# Side-chain swaps in a minibinder against ribosomal protein uL6

The target is large ribosomal subunit protein uL6 from Thermobifida fusca.

Target sequence: MSRIGRQPISVPKGVEVTIDGKDVKVKGPKGELKHTVPPSITVTLEDGQVKVSRADDRPQTRSLHGLTRSLIANLIEGTSKGYTKTLEISGVGYRVQAKGRNLEFSLGYSHPIVVEPPEGITFRVEKPTLLHVEGIDKQKVGQVAADIRSLRKPDPYKAKGIRYQGERIRRKAGKAGK

Starting binder: EELTTEEAYEILVEALDEFYEEYGDDDDDEDEFDEEEVDKFFEFLSEKGPDYREMFLELMRLIANQ

In silico complex, binder last:
């Protein structure tokens, strides 16, 4: 029995969930998102709670069950509060600046790197070493943040590059870490 | 070419299975997917390429519309 997949998802005030067969639509103060549920998973709305059920106990169906529950919870949170993924840049001369809607990175390469936000994503540069990826779709925010981080992943020895805020850099301390 | 519903489902399930084989714990008593594991799964997809999260979600949509 999936503990997370069976837990009801509370629908906060200001968020409207509409379930039409396999189509789940969530409308909140920050926008509207949709998700389509796989055939082996059922979603219902009862008493202000969303419940996610599975057709069988096959391992793949159990995985889809938990996955679907989490994805729908993310729609609800995203349309109500939104998601922000914050990235930090470390390294001498490494920086980011806003170029209209886009970001322009200086990361030690022979040329700057420009990143355009896909639909639904907004970039906010707080300082040349700190930027935010914002949107209501957690998965899109996560993907864009991951793509940006991959432009220059953290160096385990010098911790230079782009990292998630609060991300711990595994240091190779040499002798002590064995 | 266009994917059939069965092909899309197999690709989707195979991605989940691959994640579990590479990153799953030996803890057989735990829930198969909690919120942290879902986050890890999507990070796993992100590391495969820039469009992998969206492709996975689109596969889910394709399956449901059949």
């Amino acid at each position: 029995m999936s503990r997370i997949g069976r837990q009801p998802i509370s629908v906060p005030k200001g968020v409207e969930v509409t379930i039409d067969g396999k189509d789940v639509k969530v409308k909140g103060p920050k926008g509207e998102l949709k998700h389509t549920v796989p055939p082996s998973i059922t979603v219902t709305l009862e008493d202000g709670q969303v419940k996610v059920s599975r057709a069988d106990d096959r391992p793949q169906t159990r995985s889809l069950h938990g996955l679907t529950r989490s994805l729908i919870a993310n729609l609800i949170e995203g349309t109500s509060k939104g998601y922000t993924k914050t990235l930090e840049i470390s390294g001498v001369g490494y920086r980011v600046q806003a170029k209209g809607r886009n970001l322009e990175f200086s990361l030690g390469y022979s040329h700057p790197i420009v990143v355009e936000p896909p639909e639904g994503i907004t970039f906010r540069v707080e300082k040349p070493t700190l930027l935010h990826v914002e949107g209501i779709d957690k998965q899109k925010v996560g993907q864009v943040a991951a793509d940006i981080r991959s432009l220059r992943k953290p160096d385990p020895y010098k911790a230079k590059g782009i990292r998630y805020q609060g991300e711990r850099i595994r240091r190779k301390a040499g002798k002590a870490g064995k | 070419e266009e994917l059939t519903t069965e092909e899309a489902y197999e690709i989707l399930v195979e991605a989940l299975d691959e994640f579990y084989e590479e990153y799953g714990d030996d803890d057989d008593d735990e829930d198969e997917f909690d919120e942290e594991e879902v986050d890890k799964f999507f990070e796993f997809l992100s590391e495969k390429g820039p469009d992998y999260r969206e492709m996975f979600l689109e596969l889910m949509r394709l399956i449901a519309n059949q």

All structures here are computed, and every verdict on binding rests on a prediction of the interface, with nothing measured.

## Round 1: E30→R + D39→A

The starting design is the first reference, the best design so far against which a variant is judged. Its loop residue E30 has no stable partner, while D39 in helix 2 forms a salt bridge with target K138.

The pair is predicted to weaken binding and is dropped. No reliable pose emerges. Alanine cannot keep the salt bridge, and arginine may be repelled by nearby target arginines, so either could be responsible.

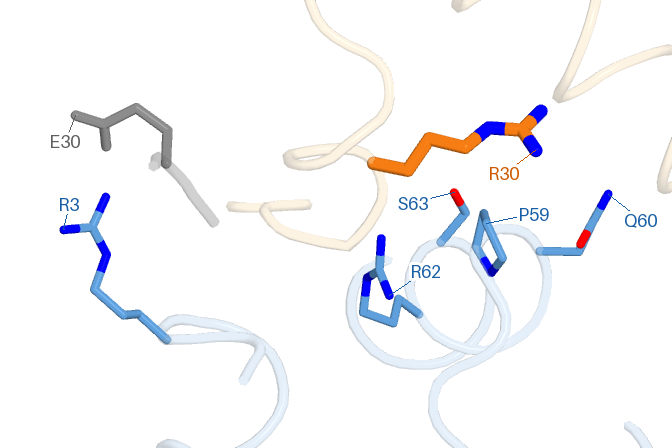
E30→R overlaid on the earlier pose near target R3, P59, Q60, R62 and S63, with the old side chain gray, the new one orange and target residues blue. Dashes in these pictures mark polar contacts in a single prediction; the text follows the consensus of the predictions, so the two can differ.

## Round 2: F42→S + R61→H

Binder F42, in helix 2, rests against target L67, L71 and Q139. R61, in helix 3, only grazes target T36.

This variant is predicted to bind worse, leaving the reference in place. Its placement is uncertain, but the likelier cause is the small, polar serine, which cannot cover the target leucines as phenylalanine does.

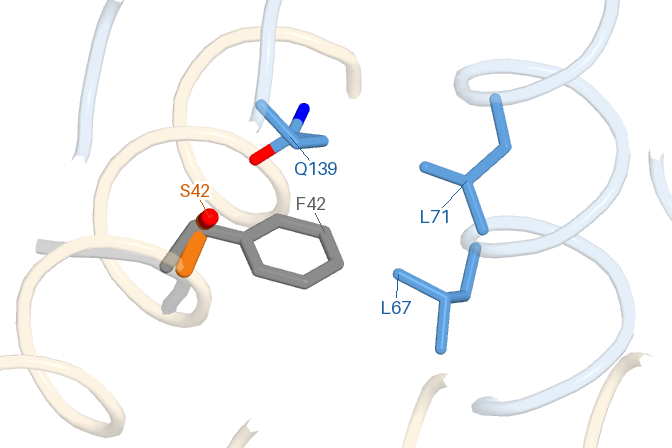
F42→S overlaid on the earlier pose, with target L67, L71 and Q139.

## Round 3: Y20→F + R53→T + A64→I

Binder Y20, in helix 1, hydrogen-bonds to target S63. In helix 3, R53 hydrogen-bonds to target Q139 and lies along Q139, G142 and Q143, while A64 touches target T36.

Predicted binding is essentially unchanged, and the swaps are not kept. F20 just brushes target S63, T53 hydrogen-bonds to target Q143, and I64 spreads over target K22 and T36 through P39. Binder E32 also gains a salt bridge to target R3. The new contacts may offset the lost hydrogen bonds.

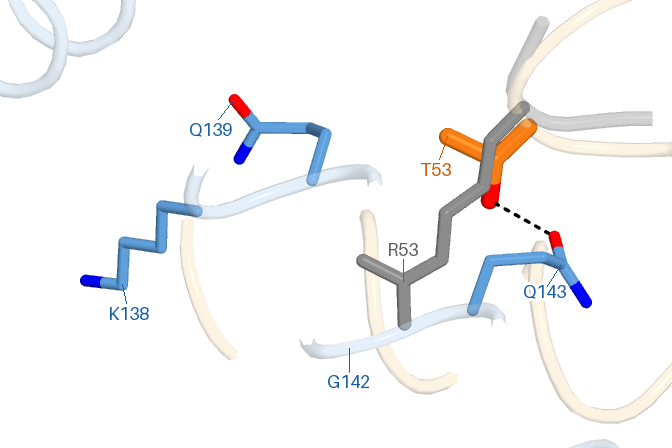
R53→T with target K138, Q139, G142 and Q143.

## Round 4: E30→V + R53→F

Binder E30 has no lasting contact, whereas R53 is hydrogen-bonded to target Q139.

The swaps are predicted to weaken binding and are discarded, with no dependable pose to inspect. A phenyl ring cannot hydrogen-bond to the target glutamines as arginine and threonine do, which may explain the loss, although valine could contribute.

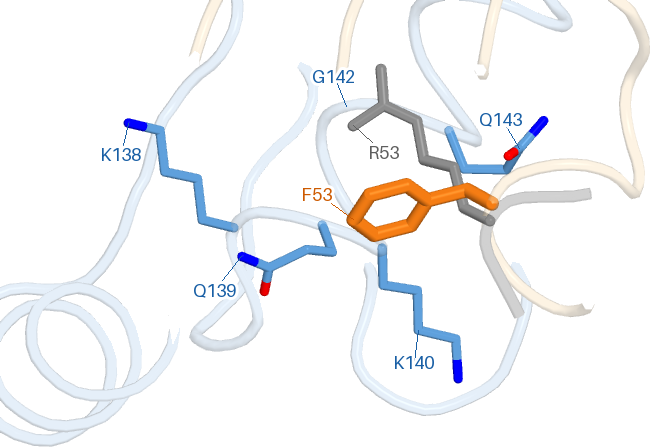
R53→F with target K138, Q139, K140, G142 and Q143.

## Round 5: Y9→M + F33→W + R53→K

Binder Y9, in helix 1, leans on target L64, and loop residue F33 covers target G66 and L67. R53 again starts against target Q139 through Q143.

The variant is predicted to bind worse, so the starting design stays. The complex is too uncertain to assign a cause. Tryptophan may crowd the target helix, or lysine may reproduce arginine's hydrogen bonding poorly.

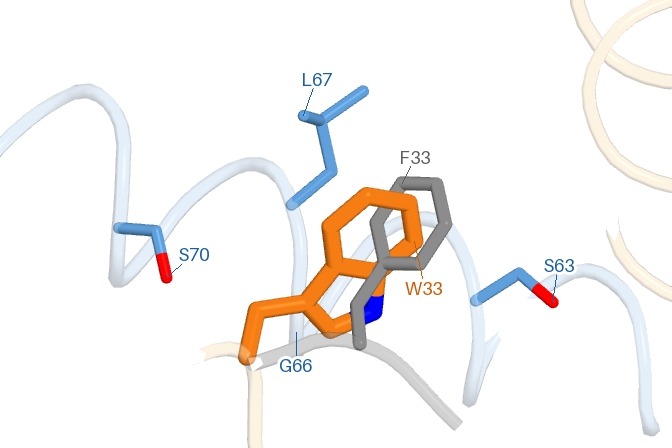
F33→W with target S63, G66, L67 and S70.

## Round 6: Y9→H + E30→K

Binder Y9 contacts target L64, and E30 has no regular partner.

Predicted binding stays about level, and the reference is retained. Neither new residue holds a contact, though binder E32 picks up a salt bridge to target R6. The tyrosine contact looks dispensable, and a positive charge at binder position 30 seems tolerable, pointing to D39→A as the likelier problem in round 1.

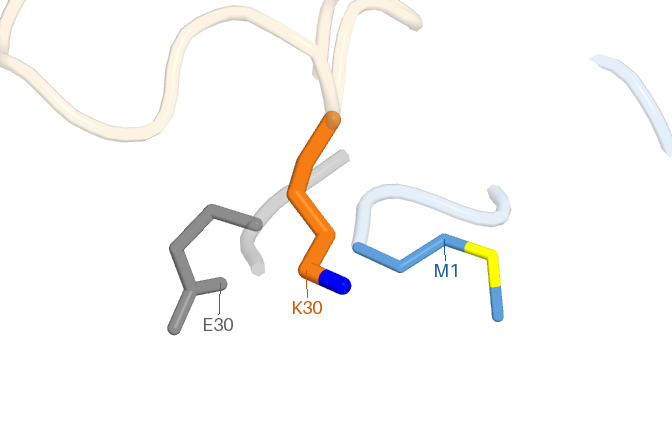
E30→K with target M1, the old binder overlaid on the new pose.

## Round 7: L16→F + F33→M

Binder L16, in helix 1, touches target S63, while F33 lies over target G66 and L67.

Together the swaps are predicted to strengthen binding, and the variant becomes the reference. F16 reaches across target S63, L64 and L67, M33 settles against S63, and binder E32 gains contact with target H65 and G66. The new ring plausibly takes over the hydrophobic patch while flexible methionine makes room, though their separate effects are unknown.

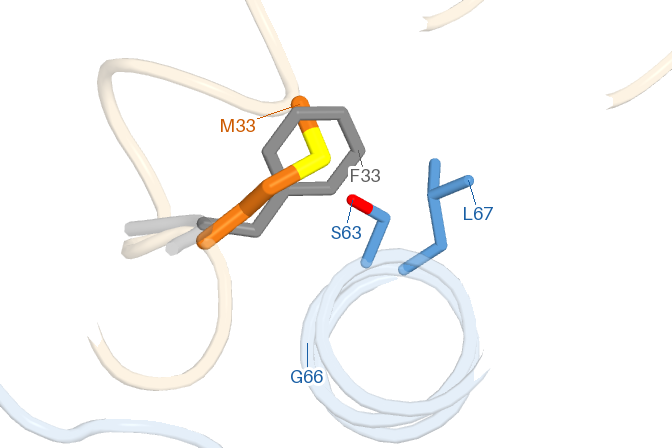
F33→M with target S63, G66 and L67.

## Round 8: D27→L + V38→P + A64→F

Binder D27 is a loop residue without a steady partner. V38, in helix 2, sits against target L67 and S70, and A64 against target T36.

This combination is predicted to bind far worse and is rejected. No credible pose remains. Proline could distort helix 2 where it meets the target, but the lost negative charge and the bulky ring are also candidates.

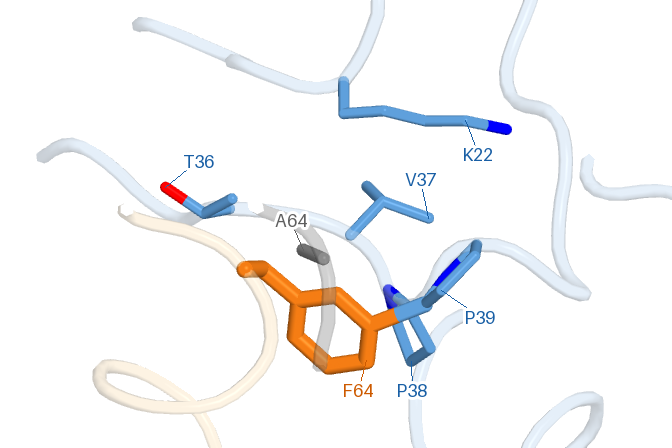
A64→F with target K22, T36, V37, P38 and P39.

## Round 9: D27→Q + S46→Y

Binder D27 makes no persistent contact, and S46, in helix 2, lightly touches target Q143 and A146.

The pair is predicted to weaken binding sharply and is set aside. With the pose unresolved, one possibility is that tyrosine is too large for the gap. Another is that the binder needs D27, since both its replacements accompany large losses.

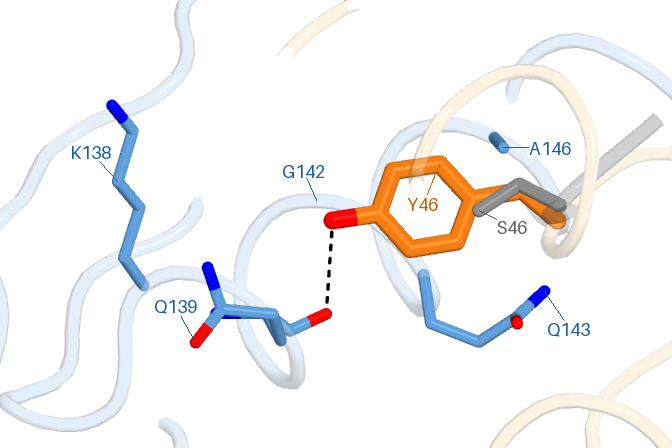
S46→Y with target K138, Q139, G142, Q143 and A146.

## Round 10: M33→F + P50→G

Binder M33 rests on target S63, and P50, in helix 3, skims target Q143 and D147.

The variant is predicted to bind much worse, so the round 7 design remains the reference. It has no trustworthy pose. The restored phenylalanine may compete with binder F16 for target L67, and glycine may loosen a helix that proline holds in shape.

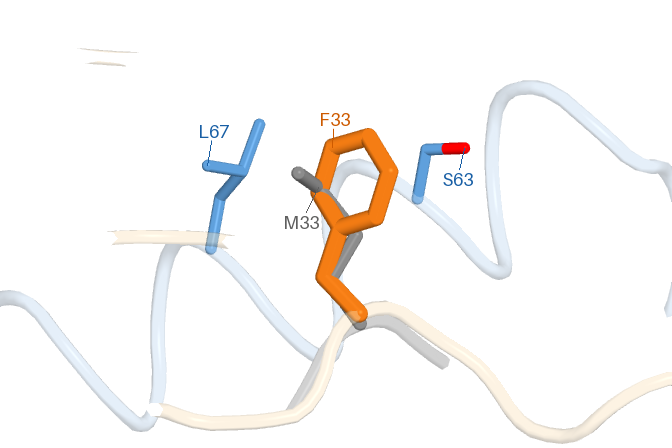
M33→F with target S63 and L67.

## Round 11: D31→E + E32→V + P50→K

In the binder loop, D31 grazes target R3 and R62. E32 forms a salt bridge with target R54, hydrogen-bonds to the backbone of target G5 and R6, and touches G5, R62, H65 and G66. Binder P50 lightly meets target Q143 and D147.

These swaps are predicted to weaken binding and are not adopted. V32 retains only target H65 and G66, E31 and K50 make marginal contacts, and binder L12 leaves target L64. Losing the carboxylate at binder position 32 is the most plausible cost.

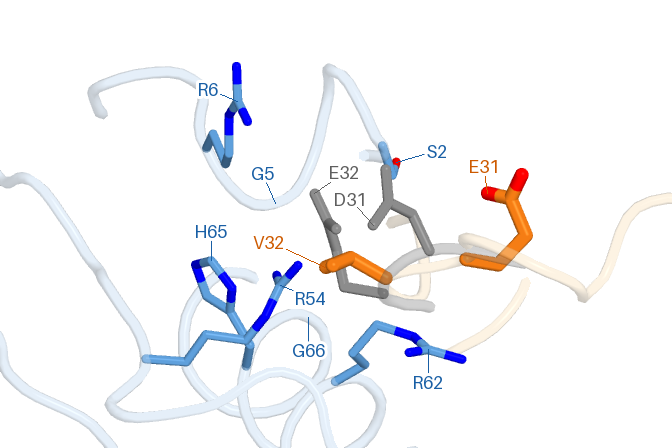
E32→V and D31→E with target S2, G5, R6, R54, R62, H65 and G66.

## Round 12: V13→N + Y20→F

In helix 1, binder V13 touches target Q60 and Y20 hydrogen-bonds to target S63.

The variant is predicted to bind better and takes over as the reference. N13 adds a hydrogen bond to target Q60, while F20 scarcely reaches target S63. Binder M60 gains target L67, and binder L12 loses target L64. Pairing the asparagine and glutamine amides probably helps, although neither swap is tested alone.

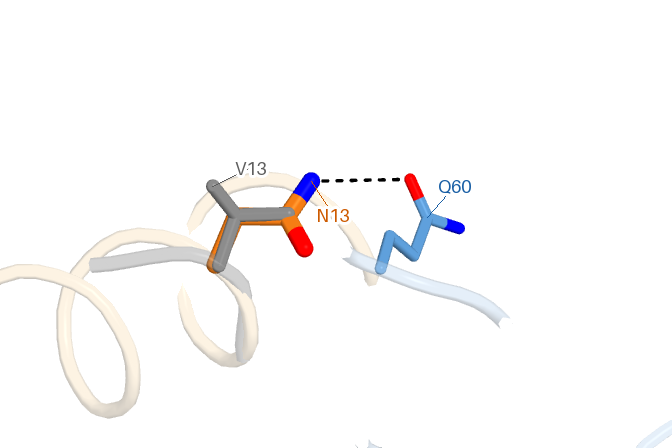
V13→N with target Q60.

## Round 13: L12→M + S46→D

Binder L12, in helix 1, now lacks a stable contact, and S46 hydrogen-bonds to target Q143.

The swaps are predicted to strengthen binding, and both are carried forward. M12 brushes target L64, and D46 sits against target A146. Binder E47 gains a salt bridge to target R149, though it also approaches the like-charged target E167. That bridge may outweigh the loss of snug contact between binder F41 and target L67, and between binder R53 and target Q139.

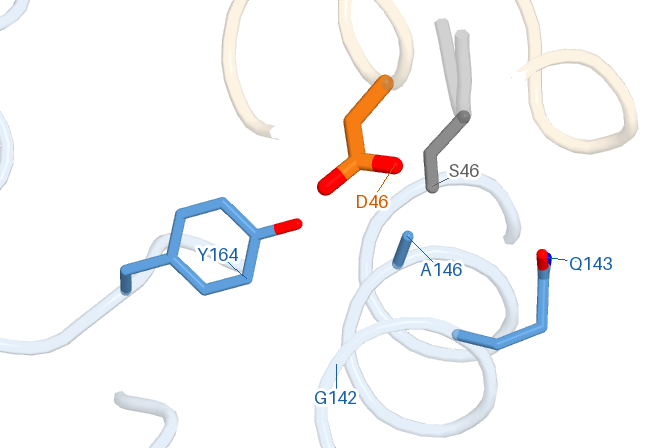
S46→D with target G142, Q143, A146 and Y164.

## Round 14: F42→Y + R53→V

Binder F42 lies against target L67, L71 and Q139. R53 hydrogen-bonds to target Q139 and runs alongside G142 and Q143.

A large drop in binding is predicted, and the reference stands. No convincing pose is found. Tyrosine may push a hydroxyl into a hydrophobic patch, while valine resembles the tolerated threonine in shape but cannot hydrogen-bond through its side chain.

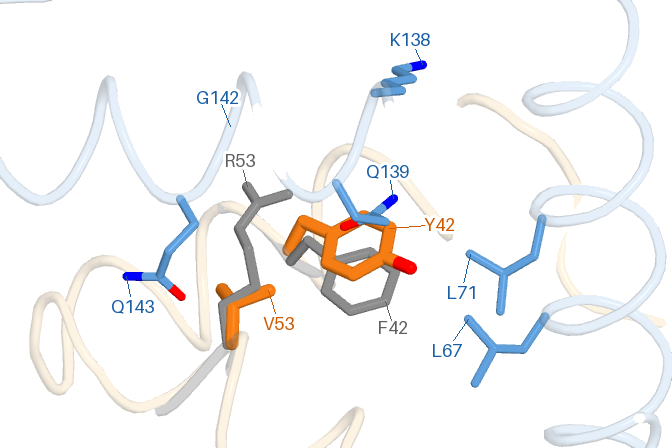
F42→Y and R53→V overlaid on the earlier pose, with target L67, L71, K138, Q139, G142 and Q143.

## Round 15: D31→G + E54→R + M60→L

Binder D31 only skims target R62. In helix 3, E54 has a backbone hydrogen bond with target Q143, and M60 touches target P38, L67 and L71.

This variant is predicted to bind better and becomes the new reference. G31 hydrogen-bonds to target S63, including backbone to backbone. Binder R54 keeps the bond to target Q143 and adds a salt bridge to target D147. L60 retains only target L67, and binder M33 leaves target S63. Glycine probably lets the loop approach more closely, and arginine complements the acidic target residue.

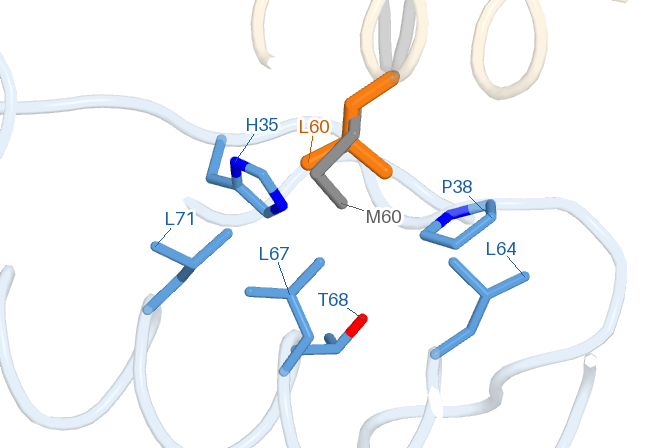
M60→L with target H35, P38, L64, L67, T68 and L71.

## Round 16: E14→K + E30→P + E35→Q

Binder E14, in helix 1, has no steady partner, and E30 has a backbone hydrogen bond with target R62. E35, in helix 2, forms a salt bridge with target R69 and touches S70.

The combination is predicted to strengthen binding, so the reference advances. Q35 trades the salt bridge for hydrogen bonds to target S70 and N74. P30 grazes target P59 and R62, and K14 remains unengaged. Binder M33 regains target S63, while binder Y9 loses target Q60. The amide may suit these neutral polar partners, and proline may steady the loop.

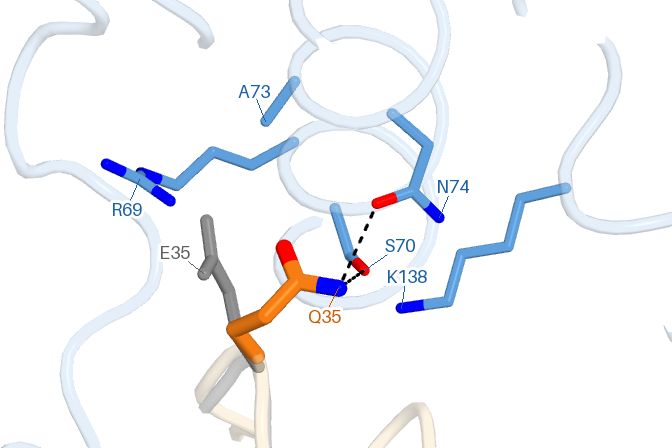
E35→Q with target R69, S70, A73, N74 and K138.

## Round 17: E32→Q + R53→W + L57→S

Binder E32 forms a salt bridge with target R54, touches R62, and hydrogen-bonds to H65 and the backbone of G66. Binder R53 hydrogen-bonds to target Q139, which L57 in helix 3 also touches.

The variant is predicted to bind far worse and is abandoned. The pose shifts, taking Q32 to target R3 and R6. W53 covers target Q139, G142, Q143 and A146, and S57 hydrogen-bonds to Q139 and Q143. Binder Y9 and M12 gain contacts, but N13 loses target Q60, F16 loses target L64, and D29 loses its salt bridge to target R62. Neutralizing E32 may release the loop, although the other swaps could also drive the shift.

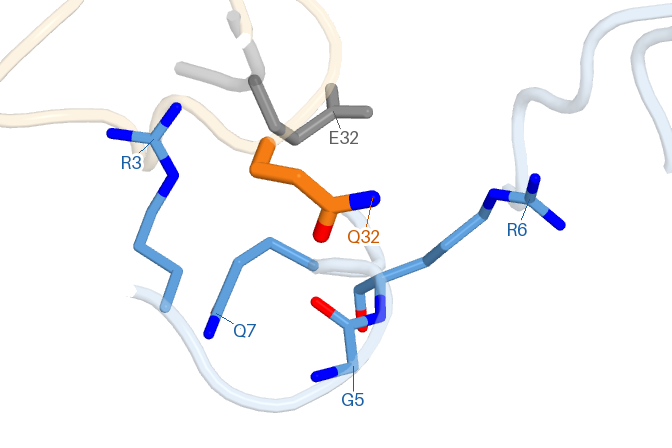
E32→Q with target R3, G5, R6 and Q7, the old binder overlaid on the new pose.

## The final design

The round 16 design is the overall best, carrying the swaps from rounds 7, 12, 13, 15 and 16. It is predicted to bind far better than the start, with a confidently modelled interface.

Final binder: EELTTEEAYEIMNKAFDEFFEEYGDDDDDPGEMDQEEVDKFFEFLDEKGPDYRRMFLELLRLIANQ

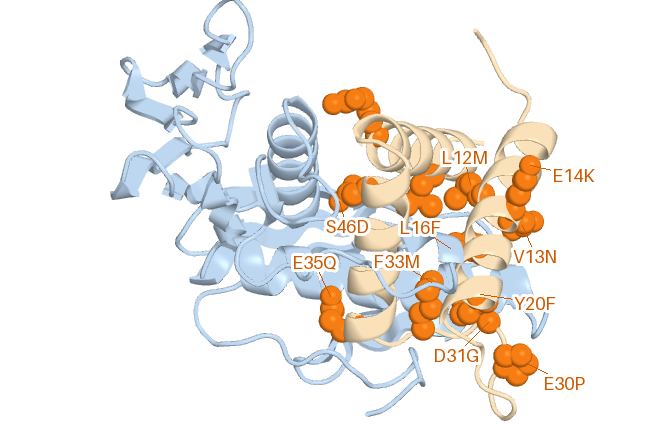
The final complex, with the target pale blue, the binder pale orange and side chains that differ from the start as orange spheres.

## What this target wants from a binder

The predictions favor hydrophobic cover for target L64 and L67, supplied by binder F16, V38, F42, F56, L60 and I63. Around it they favor matched charges: binder D29 and E32 near target R54 and R62, and binder E37, D39 and E47 facing target R3, K138 and R149, respectively. Target D147 is met by binder R54.

Neutral polar target residues appear to suit hydrogen-bonding partners. Binder N13 meets target Q60, binder Q35 meets target S70 and N74, and binder R53 meets target Q139. The favored binder loop combines P30, G31 and M33, with the glycine backbone against target S63.

The predictions disfavor removing the binder's acids at 27, 32 and 39, adding polarity at 42, replacing P50, or placing proline at 38. Aromatic rings at binder positions 33, 46, 53 and 64 also appear in variants predicted to bind worse. Because every swap is tested alongside others, these preferences remain inferences.